# Designing a minibinder for a PfkB carbohydrate kinase

The target is a carbohydrate kinase PfkB domain-containing protein from Actinomycetota, possibly just one domain of it. The site is a largely helical surface bordered by the N-terminal segment and a loop near the C-terminus.

Target sequence: MAVGNLDECEIATGVREPRACAEALIEAGVELAVVKQGPKGVLAVHRDGTTAEVPPVPVEVVNGLGAGDAFGGSLCHGLLAGWELERTMRYANAAGALVASRLACSSAMPTLDEVEDLVARG

Starting binder, 72 residues: QKPHLTVERLERLFSFFNMSESEQKSFLVGFLKWLKANGYSRKDIELVKEALSKFSESIKEFVDNEIKKLLN

This is the structural model for those sequences.
């Protein structure tokens, strides 16, 4: 799989349009492409044609430290659990947002319950 | 609910890990941290080492060291 923001995905593919970028990654041999769009949310495209577009979580970003680990770890959870792509992306996006909104510059990994509570509010 | 860990389930997850070794390390660290934060036992977290058969020896050593740091 490939996970990156628009800048990283543009570097890898030569294009900036999120859908075209994700499809180029799939054609290059990636099974799952995930494009993090910041204020526009997250786009995910699977090789089987399944897609998910997840809106941004409405939080004030305080510090991004550890948000990538939270996104990656929770993404792995959804894949491990066999969740549908949209559910996995909503969870991963919420986990990253939860960590980014914390004031103490903490990189602490959130629990499943904390992330689910945020998903339920949105 | 948190899924029960088996080598088979972990290998299925890791079949998505066809990126660079640097990116593999980043995802593995995030996943190990997530396991600890969600109350997985030391034995369950150690099981990750059994599922790395398709990874390089460099990745296997990296994971072994990260688990030691995480569980210390």
């Amino acid at each position: 799989m490939a996970v990156g923001n628009l800048d990283e995905c543009e570097i890898a593919t030569g294009v900036r349009e999120p859908r075209a970028c994700a499809e180029a990654l799939i054609e290059a041999g990636v099974e799952l492409a995930v494009v993090k769009q910041g204020p526009k949310g997250v786009l995910a495209v699977h090789r089987d044609g399944t897609t998910a577009e997840v809106p941004p979580v409405p939080v004030e970003v305080v510090n991004g430290l550890g948000a990538g680990d939270a996104f990656g770890g929770s993404l792995c959870h959804g894949l491990l659990a066999g969740w549908e792509l949209e559910r996995t992306m909503r969870y991963a996006n919420a986990a990253g947002a939860l960590v980014a909104s914390r004031l103490a510059c903490s990189s602490a990994m959130p629990t499943l319950d904390e992330v689910e509570d945020l998903v339920a509010r949105g | 609910q948190k899924p029960h860990l088996t080598v088979e389930r972990l290998e299925r997850l890791f079949s998505f890990f066809n990126m660079s070794e640097s990116e593999q390390k980043s995802f593995l660290v995030g996943f190990l941290k997530w396991l600890k934060a969600n109350g997985y036992s030391r034995k369950d977290i150690e099981l990750v080492k059994e599922a790395l058969s398709k990874f390089s020896e460099s990745i296997k050593e990296f994971v072994d060291n990260e688990i030691k740091k995480l569980l210390n």

Every structure here is computed, and every binding outcome is inferred from those models rather than measured. Each round mutates the binder and compares it with the baseline, the best design so far.

## The central helical surface and its edges

Q: What does R9K/W34F do in round 1?

A: Predicted affinity decreases sharply. Binder R9 only grazes target L80, while W34 rests against target G73, H77 and M109. The variant cannot be placed reliably, so neither mutation can be singled out.

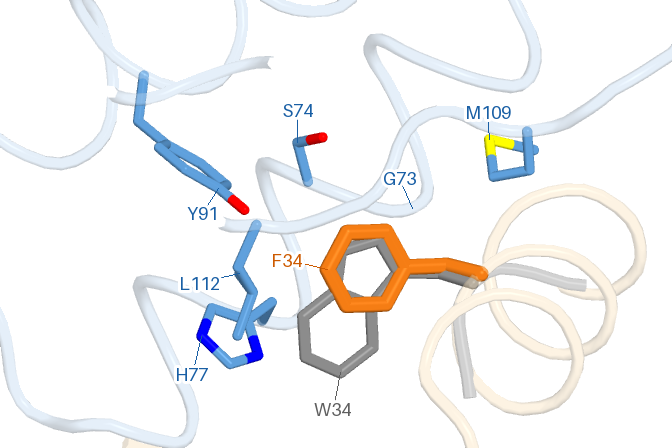
W34F near target G73, H77 and M109, with the old side chain gray, the new one orange and target residues blue. Only one of the repeated predictions is pictured each time, with dashes for its possible hydrogen bonds; the text counts only contacts that most of the models share.

Q: How does P3I/G30A fare in round 2?

A: It badly underperforms in silico. Binder P3 lies against target H77, L80 and A81, and G30 skims target D69, G73 and M109. An added methyl at position 30 might crowd that close approach, but no dependable pose emerges to check this.

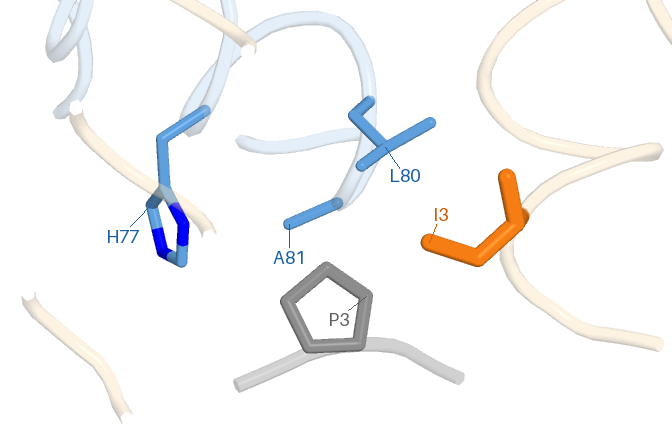
P3I, overlaid on the baseline pose, with target H77, L80 and A81.

Q: What follows from L13I/F17W in round 3?

A: The modelled interaction gets much weaker. Binder I13 keeps leucine's contacts with target C76, L79 and L80. The bulkier W17 exchanges target M1 and C76 for A28 and V30, and binder F16 loses several contacts, suggesting a local rearrangement.

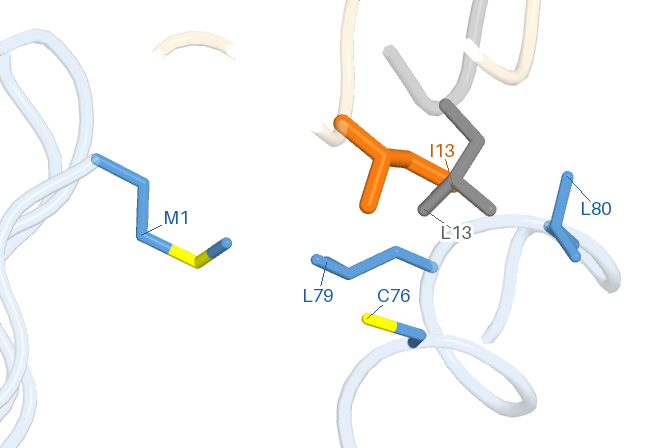
L13I beside target C76, L79 and L80.

Q: And F17Q/F27R in round 4?

A: The pair is predicted to impair binding severely, leaving no trustworthy pose. Binder F17 covers target M1 and C76, and F27 covers target M1, V3 and G72. A polar amide and a charge probably suit this nonpolar patch poorly.

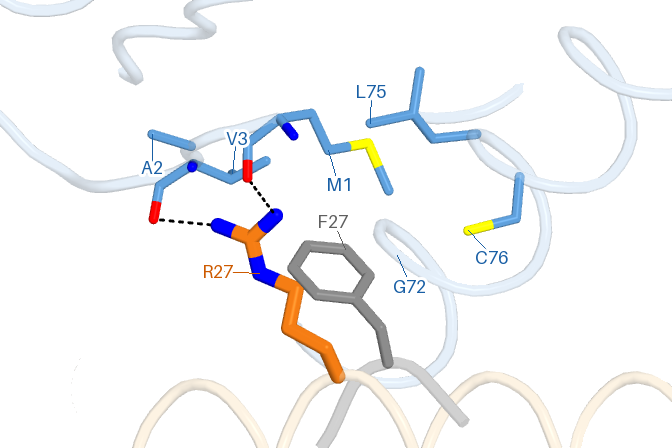
F27R with target M1, V3, G72 and C76.

## The target's N-terminus and the rim of the site

Q: Where does P3I/F16S lead in round 5?

A: Predicted affinity increases, and this becomes the baseline. Binder I3 keeps proline's contacts with target H77, L80 and A81. S16 gives up packing against target M1, E31, L32 and L79 but retains the backbone hydrogen bond to M1.

Binder R9 gains a hydrogen bond to the backbone of target L80, and L10 now touches that residue. Better seating may explain the gain, though the mutations share the credit. Keeping I3 also casts suspicion on G30A in round 2.

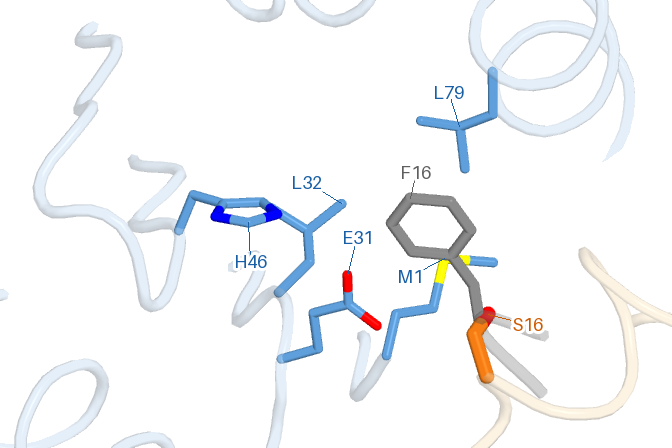
F16S with target M1, E31, L32 and L79.

Q: What comes of L13T/F27Y in round 6?

A: The modelled interaction gets far weaker, and the binder's placement becomes uncertain. Binder L13 contacts target C76, L79 and L80, while F27 spans target M1, V3, G72, L75 and C76. Both mutations bring a hydroxyl into greasy surroundings, where shedding water may be costly.

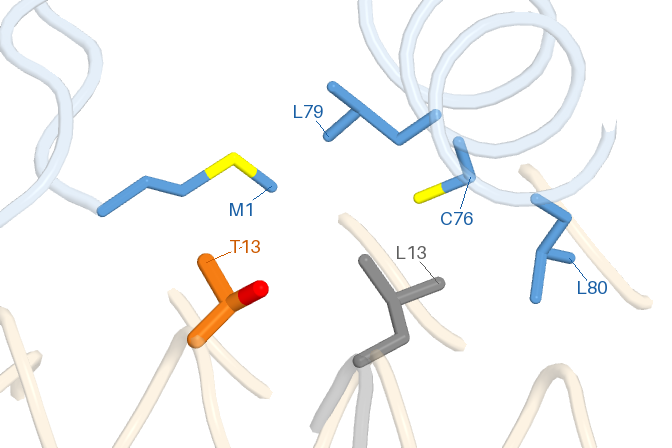
L13T, overlaid on the baseline pose, with target C76, L79 and L80.

Q: How does L10A/N38P compare in round 7?

A: It underperforms in silico by a wide margin, with no reliable pose. Alanine shortens a side chain that reaches target L80. Proline cannot replace binder N38's hydrogen bonds to the backbone of target P110 and L112, and may distort the second helix.

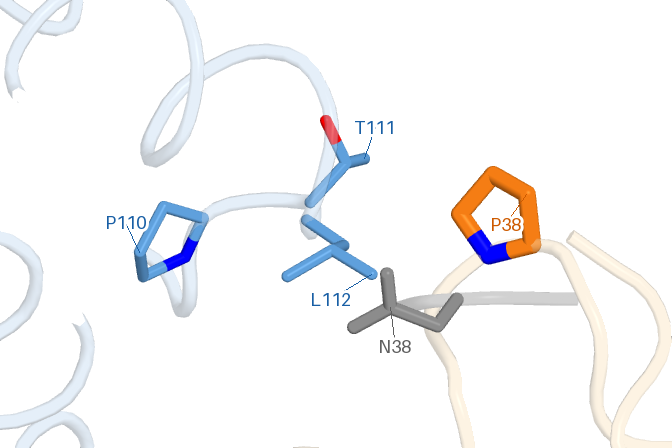
N38P, overlaid on the baseline pose, with target P110, T111 and L112.

## The nonpolar patches

Q: What is the effect of F17H/F27M in round 8?

A: Predicted affinity decreases. Binder F17 sits against target M1, whereas the more polar H17 only brushes target M1 and A2. M27 retains just target M1 from phenylalanine's broad footprint. Binder S16 and N18 also lose their backbone-to-backbone bonds with that residue, suggesting a looser hold on the terminus.

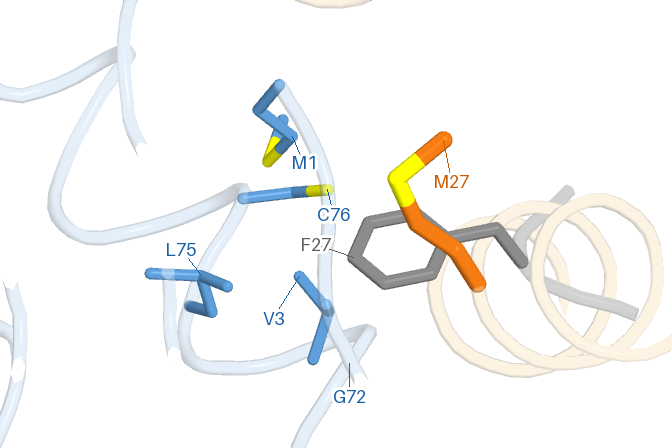
F27M with target M1, V3, G72, L75 and C76.

Q: What happens with L13I/F17V in round 9?

A: These mutations are predicted to impair binding greatly. Binder I13 keeps target L79 and L80 but loses C76, and the smaller V17 hardly reaches target M1. Binder F27 also slips off target V3 and L75. L13I appeared in round 3 too, so its different branching may fit poorly.

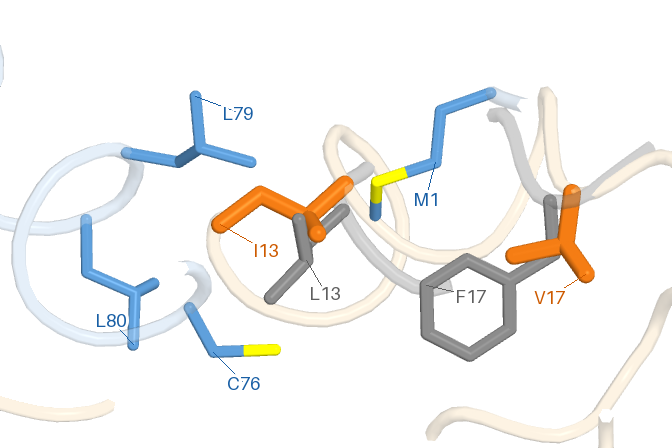
L13I/F17V with target M1, C76, L79 and L80.

Q: What does F27M/W34F bring in round 10?

A: It outperforms the baseline in silico and replaces it, joining P3I/F16S. Binder M27 contacts target V3, G72 and L75, dropping M1 and C76. F34 trades tryptophan's wide footprint for target H77 and Y91. Binder M19 and E23 now reach target V3, and E23 forms a salt bridge with target K36.

The smaller side chains may let the second helix settle differently. Each appeared earlier in a losing pair, so their value seems to depend on context.

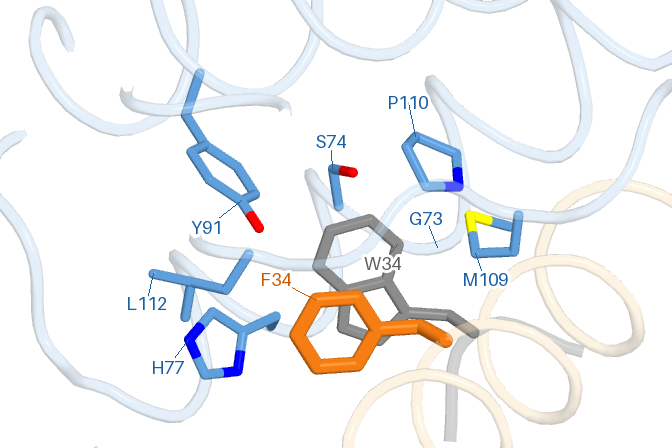
W34F with target G73, H77, Y91 and M109.

## The helical faces and their polar borders

Q: How does G30R/F34H turn out in round 11?

A: Predicted affinity decreases steeply, and no convincing pose remains. Arginine adds bulk where binder G30 passes close to target D69, G73 and M109. Histidine makes the ring facing target H77 and Y91 more polar. Either could be responsible.

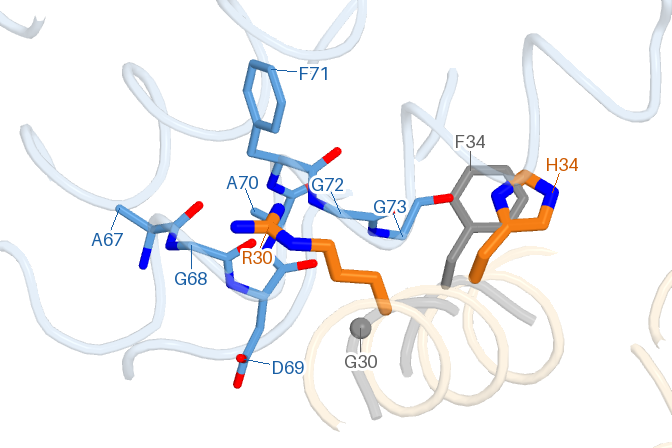
G30R/F34H, overlaid on the baseline pose, with target G68, D69, G72 and G73.

Q: What about L10Q/L52V in round 12?

A: The modelled interaction is about the same, so the baseline stays. Binder Q10 only brushes target L80, where leucine made firmer contact, suggesting that this packing is dispensable. Position 52 has no consistent target contact with either side chain.

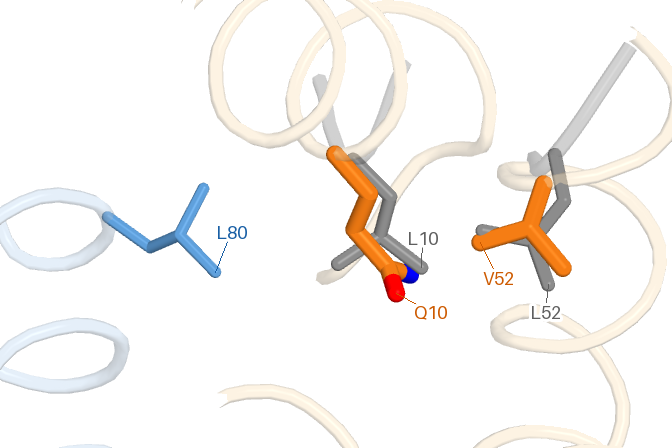
L10Q/L52V, with target L80 shown.

Q: What results from G30A/K33Q in round 13?

A: The variant falls far behind in silico and cannot be positioned with confidence. Binder K33 forms a salt bridge with target D69 and leans on target M109. Neutral glutamine cannot supply that charge pairing, and alanine may again crowd position 30.

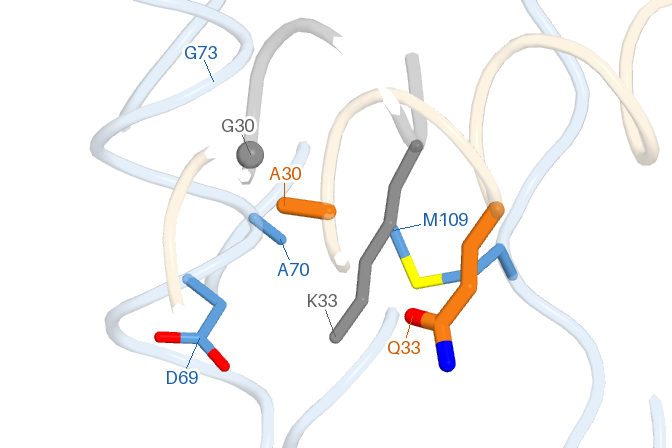
G30A/K33Q with target D69, G73 and M109.

Q: How does R9D/A37Y perform in round 14?

A: Predicted affinity holds roughly steady, and neither mutation is kept. Binder D9 loses arginine's hydrogen bond to the backbone of target L80. The larger Y37 adds target A108 to alanine's contact with M109. The effects may cancel, or both may be small.

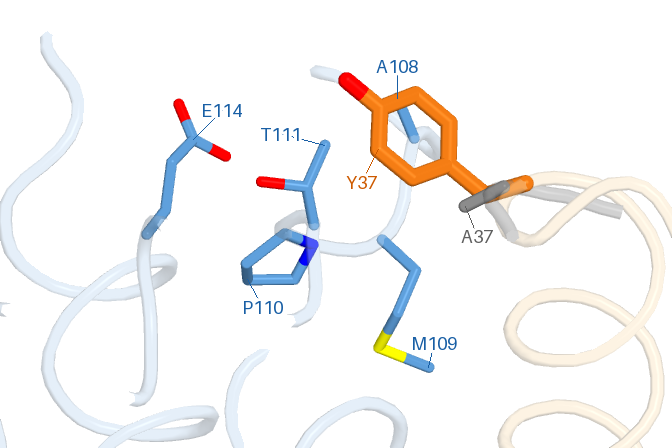
A37Y beside target A108 and M109.

Q: What does Q1N/K33Q do in round 15?

A: The modelled interaction gets much weaker, with no credible pose. Binder Q1 makes only glancing contact with target H77, L112 and E116. Losing K33's salt bridge to target D69 is the likelier cause, echoing round 13.

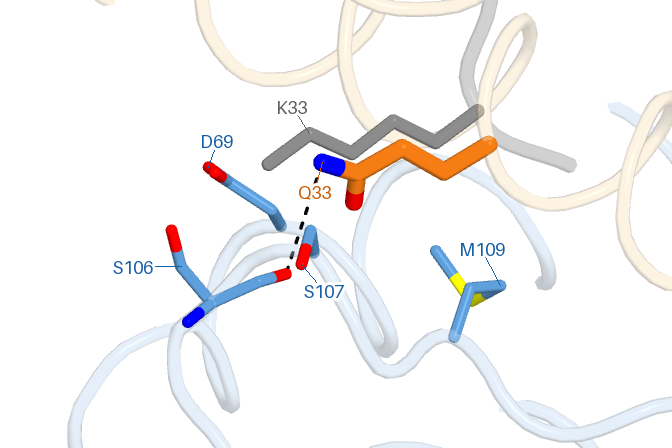
K33Q with target D69 and M109.

Q: And F17W/E23I in round 16?

A: Predicted binding is essentially unchanged, so the baseline stands. Binder W17 keeps target M1 and adds C76. I23 contacts target E8, removing a like-charge pairing but giving up target V3 and the salt bridge to K36. This tolerance of W17 points toward L13I in round 3, although the baseline has since changed.

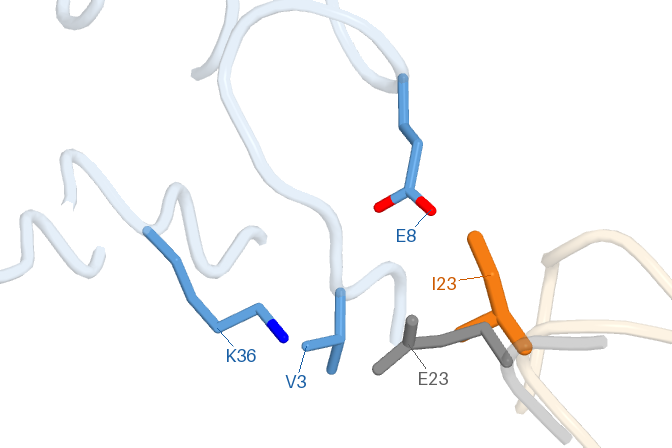
E23I with target V3, E8 and K36.

## What this target wants

The best design is the one from round 10, carrying P3I/F16S/F27M/W34F. It far outperforms the start in silico, with a confidently modelled interface.

Final binder: QKIHLTVERLERLFSSFNMSESEQKSMLVGFLKFLKANGYSRKDIELVKEALSKFSESIKEFVDNEIKKLLN

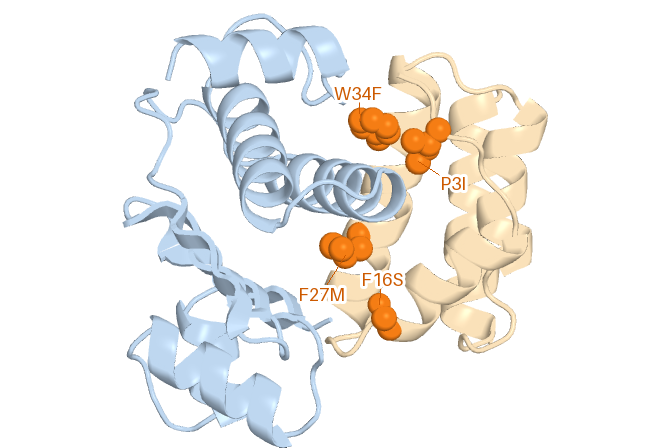
The final complex, with the target pale blue, the binder pale orange and side chains that differ from the start as orange spheres.

The predictions favor nonpolar coverage of target C76, L79 and L80, supplied by binder I3, L13 and F31. They also favor binder M27 against target V3, G72 and L75, together with F34 against target H77 and Y91. At target M1, a large aromatic at binder position 17 suits the models, flanked by backbone bonds from S16 and N18.

Along the border, the predictions favor positive K33 opposite target D69, N38 bonding to the backbone of target L112, and glycine at binder position 30. Binder positions 9, 10, 23, 37 and 52 accept some change.

The patterns to avoid are isoleucine or threonine at binder position 13, small or polar residues at 17, polar groups at 27 or 34, added bulk at 30, loss of charge at 33 and proline at 38. Because all mutations came in pairs, these remain inferences about individual positions.